The binder covers a mostly helical surface of a type 1 glutamine amidotransferase from a Gemmatimonadaceae bacterium, where alanine, valine and leucine side chains lie among charged ones. It is a 71-residue minibinder that meets this surface mainly with one helix and two strands.

Target sequence: MTGSLNGRKVAVLATNGFEYSELKEPVDALKEAGADVRIVSLQPGEIQGITKGEPSGTVRVDDLVTAVDAKDFDALILPGGSKNPRTLSENSDAVAFARSFMESDKPVAAICHGPLVLVAADAVKGRTLTSTPKVKDEMEAAGASWVDKTVSVDQKLVTSRSPADLPQFCDKLLSMLATAIDERKLDKTIEQSFPASDPMPGPTAL

Starting binder: SRRRRRRVTISFLRDGVLRVKPYEINDDGSEEDEEKEFNLRLALRVVFRQLRRGEIDVIIVIENGVVFIFR

Structure prediction before any mutation:
């Protein structure tokens, strides 16, 4: 477990009004496993967390969404909170950042209201996912198949409903990131061992 | 009195299945009401984008009993 994610860089996209445990617990789990976890947000300074509708802790912003590139990250985490995802969904830079992870088939983990950012990114059509039941209608309007599960996994998209789901959410996120690392190492070994005049298609081509 | 209440239903056909999404917004300034208003705006943006792309063929919006049809 410790060090299993060494060399991985993970973006947590969040702003004021994030559900504190839904950011804190994945961040702690990823850091304990050795990942470089960066809080990506809309403005510098700190962002305000919420617990049970009341202000709780804050976290420091590491990077501005306008100053980073999604290609430099291995995975994206979208915590919930009723305000946080709504604010992100109305910011074109945040939406484009999230869309880039979905388009490049990288692990994305979203919990509670967090999937609203993916709806805004036009990135959930045809996917199976969960969320807080409060936004089930929006998921379905966007063309997703909503399920009532502790954790839903569709390809590299991991979703959960609420803070009570955090243990299973974090476990799936960690295991998925560890698996993605193994696949990338294998691909590089193949390229270095069998160079060709034309590159081979990726092993995940349909 | 209650004239500020908005009752909006978005209906559309996708893959042969009629989807009906009702919204009720009370315009009372509460956080819950702000959430509902945002959710309605997002749903409309999503389905109209799908209409423009030809992914759905018609959207029916009923607002306070008034019917709007978009093709």
């Amino acid at each position: 477990m410790t060090g299993s994610l060494n060399g991985r860089k993970v973006a947590v996209l969040a702003t004021n009004g994030f559900e504190y445990s839904e950011l804190k617990e994945p961040v702690d789990a990823l850091k304990e496993a050795g990942a470089d976890v960066r809080i990506v947000s809309l403005q510098p300074g700190e962002i305000q967390g919420i617990t049970k509708g009341e202000p709780s802790g804050t976290v420091r912003v590491d990077d501005l969404v306008t100053a980073v590139d999604a290609k430099d990250f291995d995975a994206l985490i979208l915590p919930g909170g009723s305000k946080n995802p709504r604010t992100l969904s109305e910011n074109s830079d945040a939406v484009a950042f999230a869309r880039s992870f979905m388009e490049s088939d990288k692990p994305v983990a979203a919990i509670c209201h967090g999937p609203l950012v993916l709806v805004a990114a036009d990135a959930v059509k045809g996917r199976t996912l969960t969320s807080t039941p409060k936004v089930k209608d929006e998921m379905e309007a966007a063309g997703a198949s909503w399920v009532d599960k502790t954790v839903s996994v569709d390809q590299k998209l991991v979703t959960s409903r609420s803070p009570a789901d955090l243990p299973q959410f974090c476990d799936k996120l960690l295991s998925m990131l560890a698996t993605a690392i193994d696949e990338r190492k294998l691909d590089k070994t193949i390229e270095q061992s069998f160079p060709a005049s034309d590159p081979m298609p990726g092993p995940t081509a349909l | 009195s209650r004239r500020r209440r908005r009752r909006v239903t978005i209906s559309f056909l996708r893959d042969g299945v009629l989807r009906v999404k009702p919204y009720e917004i009370n315009d009372d300034g509460s956080e819950e009401d702000e959430e509902k208003e945002f959710n309605l705006r997002l749903a409309l943006r999503v389905v109209f984008r799908q209409l423009r792309r030809g992914e759905i063929d018609v959207i029916i919006v009923i607002e306070n009993g008034v019917v709007f049809i978009f093709r």

All structures here are computed, and every verdict on binding comes from a predicted interface score rather than a measurement. Each variant is built on the reference, the best design so far, and compared with it. Changes are always in the binder.

The first variant changes asparagine 39 to aspartate, at a helix position resting against the target's Glu138. It is inferior by the score, and the starting design remains the reference. The variant has no reliable placement on the target, possibly because the new carboxylate repels that of Glu138.

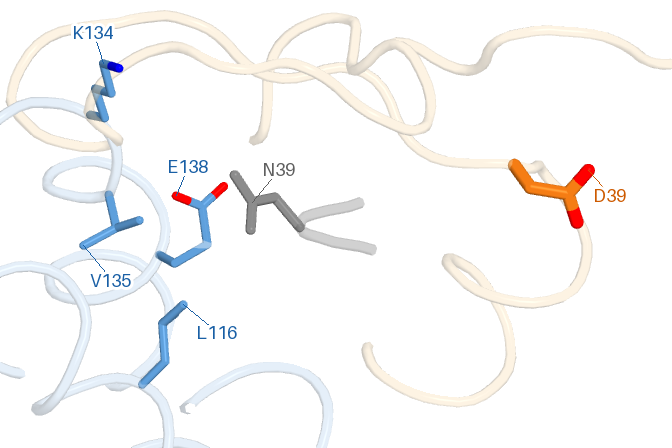
Asparagine 39 to aspartate near target Leu116, Val135 and Glu138, with the old side chain gray, the new one orange and target residues blue. Here and below, any dashes link polar atoms that lie close in one sampled model; the text counts only contacts that most of the models share.

Lysine 21 to serine, on the second strand, replaces a residue that forms salt bridges with target Asp137 and Glu140. This variant is expected to be a far stronger binder and becomes the reference. Serine still touches Asp137, while binder Arg19 takes over Glu140. Binder Glu31 and Gln50 gain hydrogen bonds to target Ser82 and the Ala141 backbone, respectively. Removing the lysine may let the surrounding interface settle better.

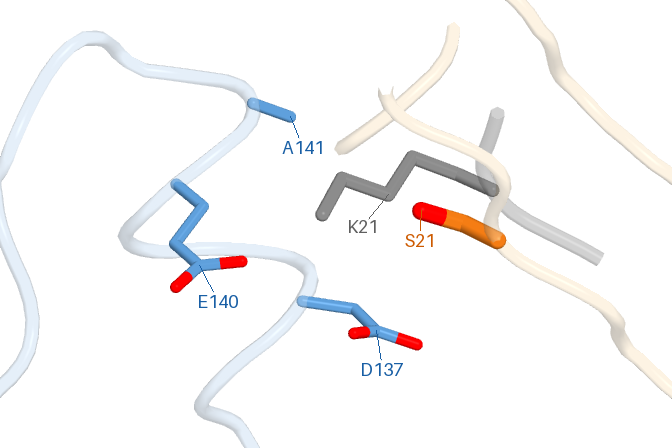
Lysine 21 to serine, with target Asp137, Glu140 and Ala141.

Glutamate 34 to isoleucine alters a helix residue paired with target Arg86. By the score, the result is far inferior. Isoleucine only grazes the arginine, and binder Glu31 loses its bond to target Ser82. A hydrocarbon probably cannot stand in for the charge pair.

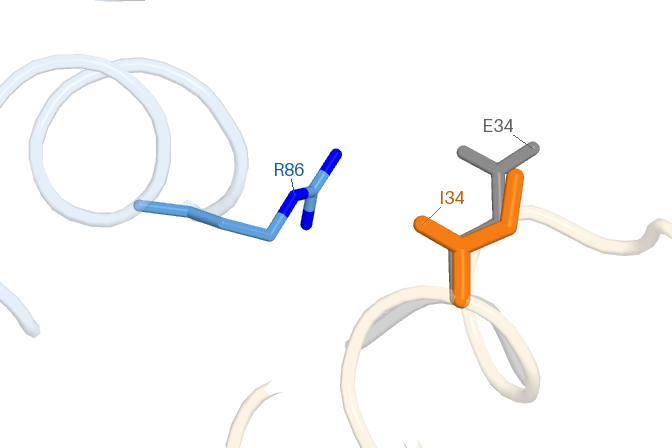
Glutamate 34 to isoleucine beside target Arg86.

One variant combines arginine 14 to asparagine, glutamate 34 to glutamine, phenylalanine 38 to asparagine and valine 46 to threonine. On the target, the arginine bonds to the backbone of Glu140 and Ala141, the glutamate pairs with Arg86, the ring lies on Arg86, Ser89 and Glu90, and the valine touches Ala142. A much weaker binder is expected. No dependable complex emerges; lost charge and lost nonpolar packing could both contribute.

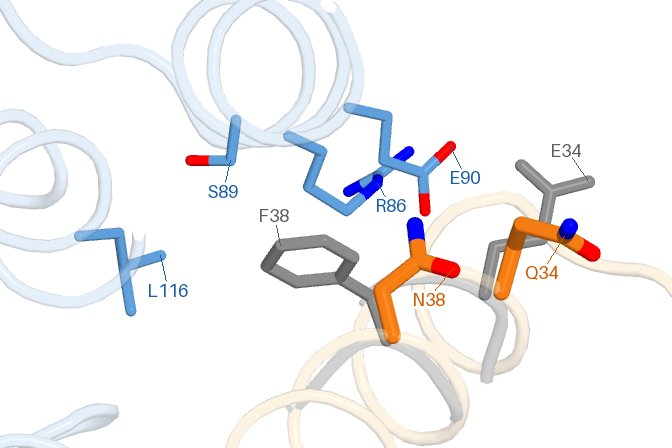
Phenylalanine 38 to asparagine and glutamate 34 to glutamine, near target Arg86, Ser89 and Glu90.

Next come tyrosine 23 to methionine, glutamate 34 to tyrosine, arginine 49 to tyrosine and glutamine 50 to serine. Their original target partners are, in order, Glu138, Arg86, Asp122 and the Ala141 backbone. The combination is far inferior by the score. Its position is uncertain, perhaps because several polar links are disturbed at once.

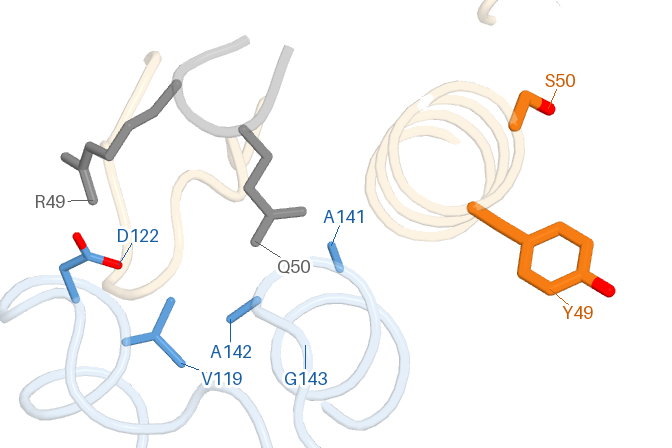
Arginine 49 to tyrosine and glutamine 50 to serine, near target Asp122 and Ala141.

Phenylalanine 12 to threonine is tried with glutamate 31 to asparagine, glutamate 34 to tryptophan and asparagine 39 to threonine. In the reference, the ring covers target Ala141, both glutamates pair with target Arg86, the first also bonding to Ser82, and the asparagine meets target Glu138. This variant is expected to bind much more weakly. It cannot be placed reliably, and removing two acids from around Arg86 is one plausible cause.

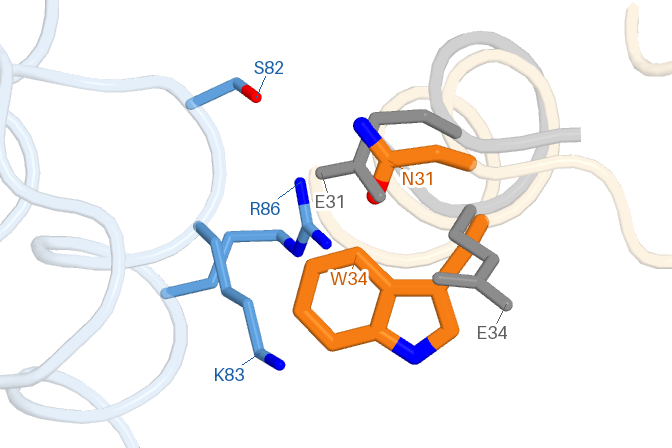
Glutamate 31 to asparagine and glutamate 34 to tryptophan, with target Ser82, Lys83 and Arg86.

Along the helix, glutamate 35 to methionine joins asparagine 39 to tyrosine, valine 47 to phenylalanine and glutamine 50 to valine. The first two original residues contact target His113 and Glu138, respectively, and the others target Ala141. The score marks this variant as far inferior. Without a trustworthy structure, crowding by the new rings and loss of hydrogen bonds remain conjectures.

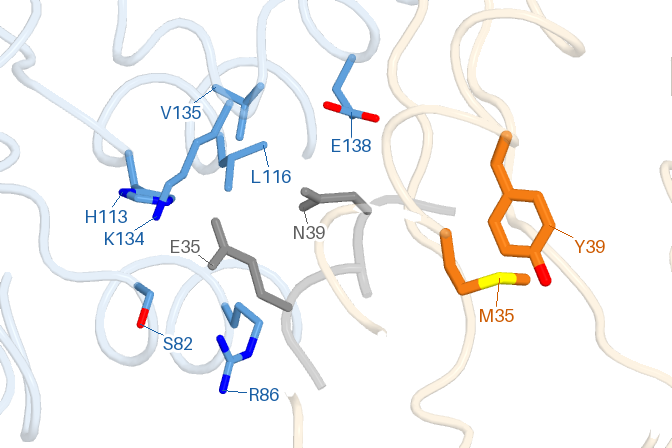
Asparagine 39 to tyrosine and glutamate 35 to methionine, near target His113, Leu116 and Glu138.

Glutamate 31 to lysine changes a helix residue that bonds to target Ser82 and pairs with Arg86. The prediction is a far weaker binder. No clear binding arrangement is found, which fits repulsion between the lysine and the target's Arg86 and nearby Lys83.

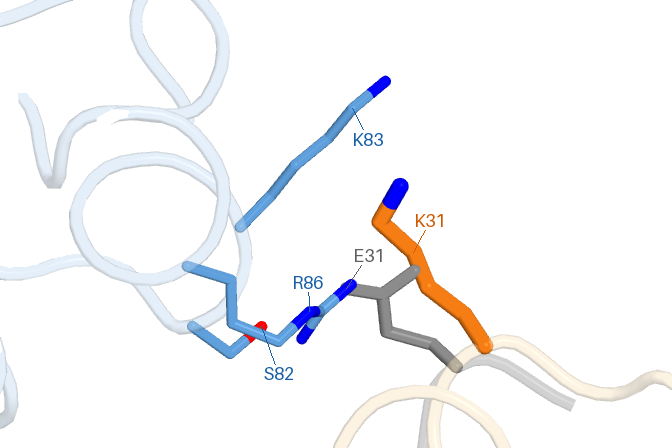
Glutamate 31 to lysine, with target Ser82, Lys83 and Arg86.

Phenylalanine 12 to tyrosine and asparagine 39 to leucine change residues touching target Ala141 and Glu138, respectively. The pair is superior by the score, and both changes join Ser21 in the new reference. Tyrosine keeps the packing on Ala141 and adds a hydrogen bond to its backbone. Leucine reaches target Leu116 and Val135 as well as Glu138, suggesting that this site suits a nonpolar side chain despite the neighboring acid. Binder Glu35 trades target His113 for Arg86, and binder Val46 now touches Ala141. Either change, or both, may account for the gain.

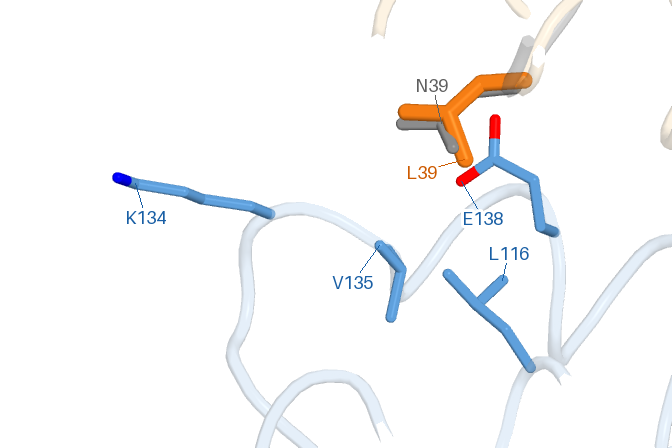
Asparagine 39 to leucine among target Leu116, Lys134, Val135 and Glu138.

Another variant carries tyrosine 12 to lysine, leucine 39 to valine, arginine 49 to methionine and glutamine 50 to isoleucine. Besides the contacts just described, this involves the arginine's salt bridge to target Asp122 and the glutamine's bonds to the target backbone at Ala141 and Ala142. It proves far inferior by the score. The complex is unresolved, so reduced packing cannot be separated from lost polar contacts.

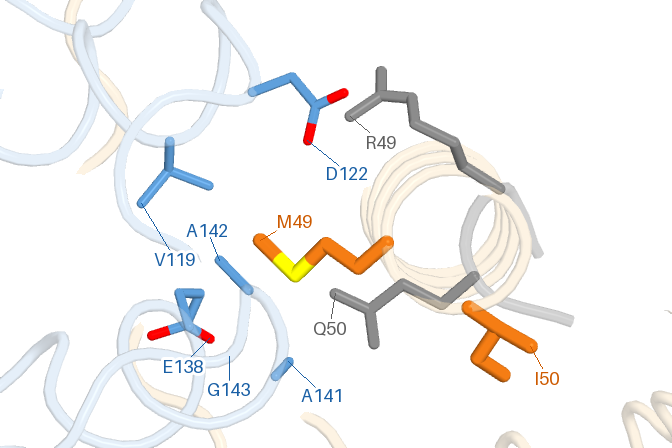
Arginine 49 to methionine and glutamine 50 to isoleucine, near target Asp122, Ala141 and Ala142.

Glutamate 35 to proline comes with glutamate 55 to glutamine. The first acid meets target Ser82 and Arg86, while the second, in a loop, pairs with target Lys125. Much weaker binding is expected. The model gives no firm placement; proline may distort the helix, and both changes remove a charge.

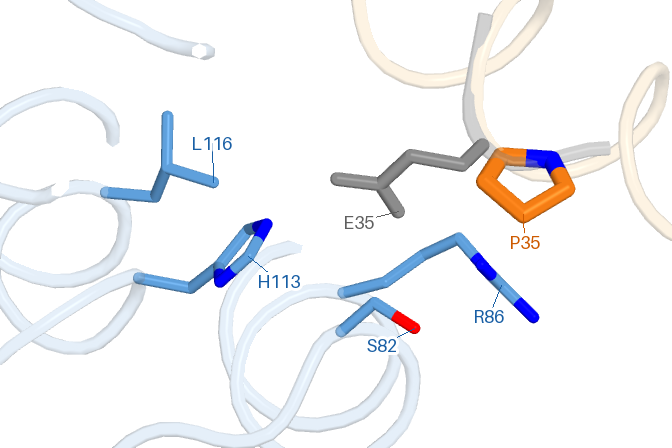
Glutamate 35 to proline, with target Ser82, Arg86 and His113.

Arginine 49 to isoleucine and glutamine 50 to isoleucine replace partners of target Asp122 and of the backbone at Ala141 and Ala142. By the score, this pair is far inferior. Its contacts cannot be assigned, but isoleucine has neither a charge nor a side-chain hydrogen-bond donor, so at least one of these positions probably needs its polar group.

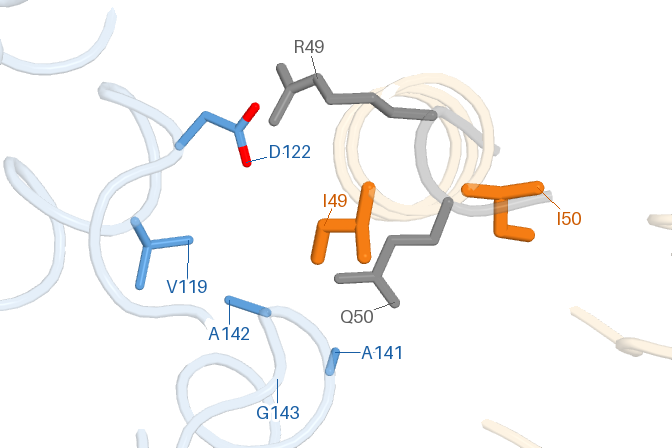
Arginine 49 and glutamine 50 each to isoleucine, near target Asp122, Ala141 and Ala142.

Phenylalanine 38 to tyrosine adds a hydroxyl to the ring lying across target Arg86, Ser89 and Glu90. The variant is expected to be a far weaker binder. The ring keeps those neighbors and gains a hydrogen bond to Ser89, while binder Leu42 loses touch with target Ala120. These contacts do not explain so large a drop.

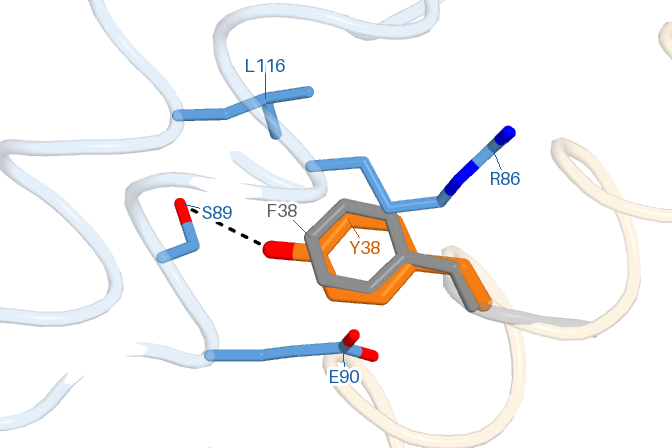
Phenylalanine 38 to tyrosine, with target Arg86, Ser89 and Glu90.

Phenylalanine 38 to tryptophan changes the same ring, alongside valine 58 to glycine on the third strand, which has no lasting target contact. The score is essentially level, and the reference stays. Tryptophan lies against target Arg86, Ser89 and Leu116 and bonds to Glu90. Binder Glu35 switches from target Arg86 to His113, and binder Gln50 gains packing on target Ala142, but binder Arg41 and Leu42 lose target Glu90 and Ala120, respectively. Gains and losses may cancel.

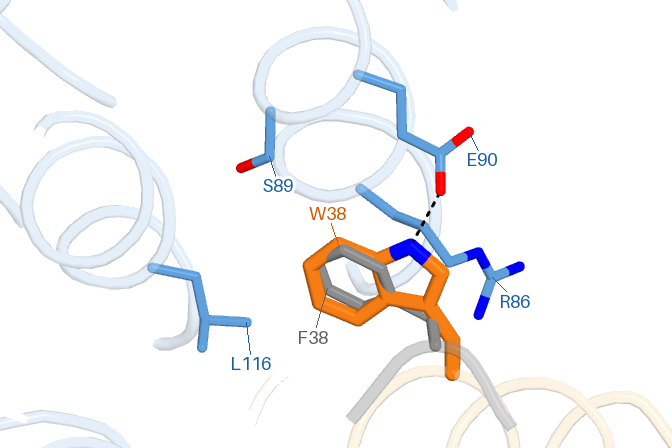
Phenylalanine 38 to tryptophan, with target Arg86, Ser89, Glu90 and Leu116.

Arginine 19 to asparagine replaces the second strand's partner for target Glu140. Expected binding is about the same, and the change is not kept. Asparagine makes no persistent contact, so this salt bridge appears to add little.

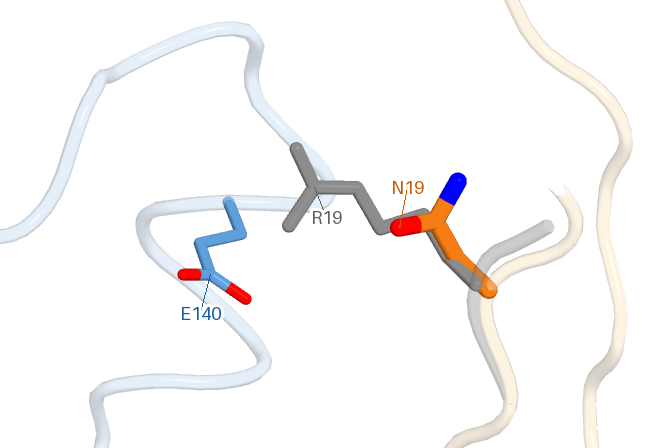
Arginine 19 to asparagine beside target Glu140.

Arginine 2 to histidine and arginine 3 to histidine accompany serine 21 to isoleucine and valine 47 to leucine. The loop arginines have no stable partners, the serine touches target Asp137, and the valine just brushes target Ala141. This variant is superior by the score and becomes the reference. The histidines also lack stable contacts, isoleucine rests on Asp137, and leucine settles against Ala141 as binder Val46 gives up that contact. The larger nonpolar side chains may fit more closely, though no change is tested alone.

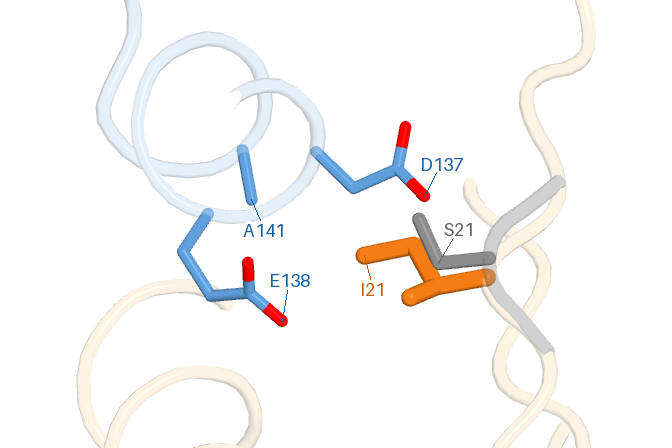
Serine 21 to isoleucine, with target Asp137, Glu138 and Ala141.

This is the best design overall, and it is expected to be a far stronger binder than the start. It carries His2, His3, Tyr12, Ile21, Leu39 and Leu47.

Final binder: SHHRRRRVTISYLRDGVLRVIPYEINDDGSEEDEEKEFLLRLALRVLFRQLRRGEIDVIIVIENGVVFIFR

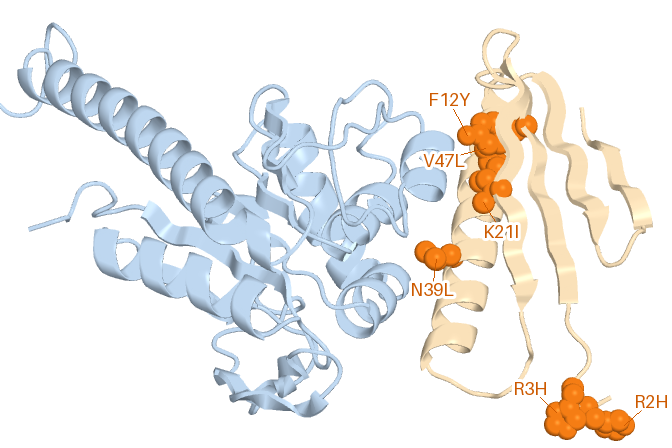
The final complex, with the target pale blue, the binder pale orange and side chains that differ from the start as orange spheres.

The predictions favor a binder helix with a nonpolar center: Phe38 across target Arg86, Ser89 and Glu90, Leu39 against target Leu116 and Val135, Leu42 on target Val119 and Ala120, and Val46 and Leu47 over target Ala142 and Ala141. Around it they favor complementary charges, most clearly binder Glu31 and Glu34 facing target Arg86. The best design also keeps binder Glu35, Arg41 and Glu55 paired with target Arg86, Glu90 and Lys125, and binder Arg49 and Arg53 with target Asp122. Hydrogen-bond donors at binder positions 12, 14 and 50 meet the target backbone from Glu140 to Ala142, and binder Tyr23 bonds to target Glu138. Binder position 21 does better with the uncharged residues tried than with lysine.

In the binder, the predictions argue against lysine at 31, isoleucine at 34, tyrosine at 38, aspartate at 39 and isoleucines at both 49 and 50. Proline at 35 is also suspect, although it is only tried in combination. An extra salt bridge or hydrogen bond does not by itself ensure stronger predicted binding to this surface.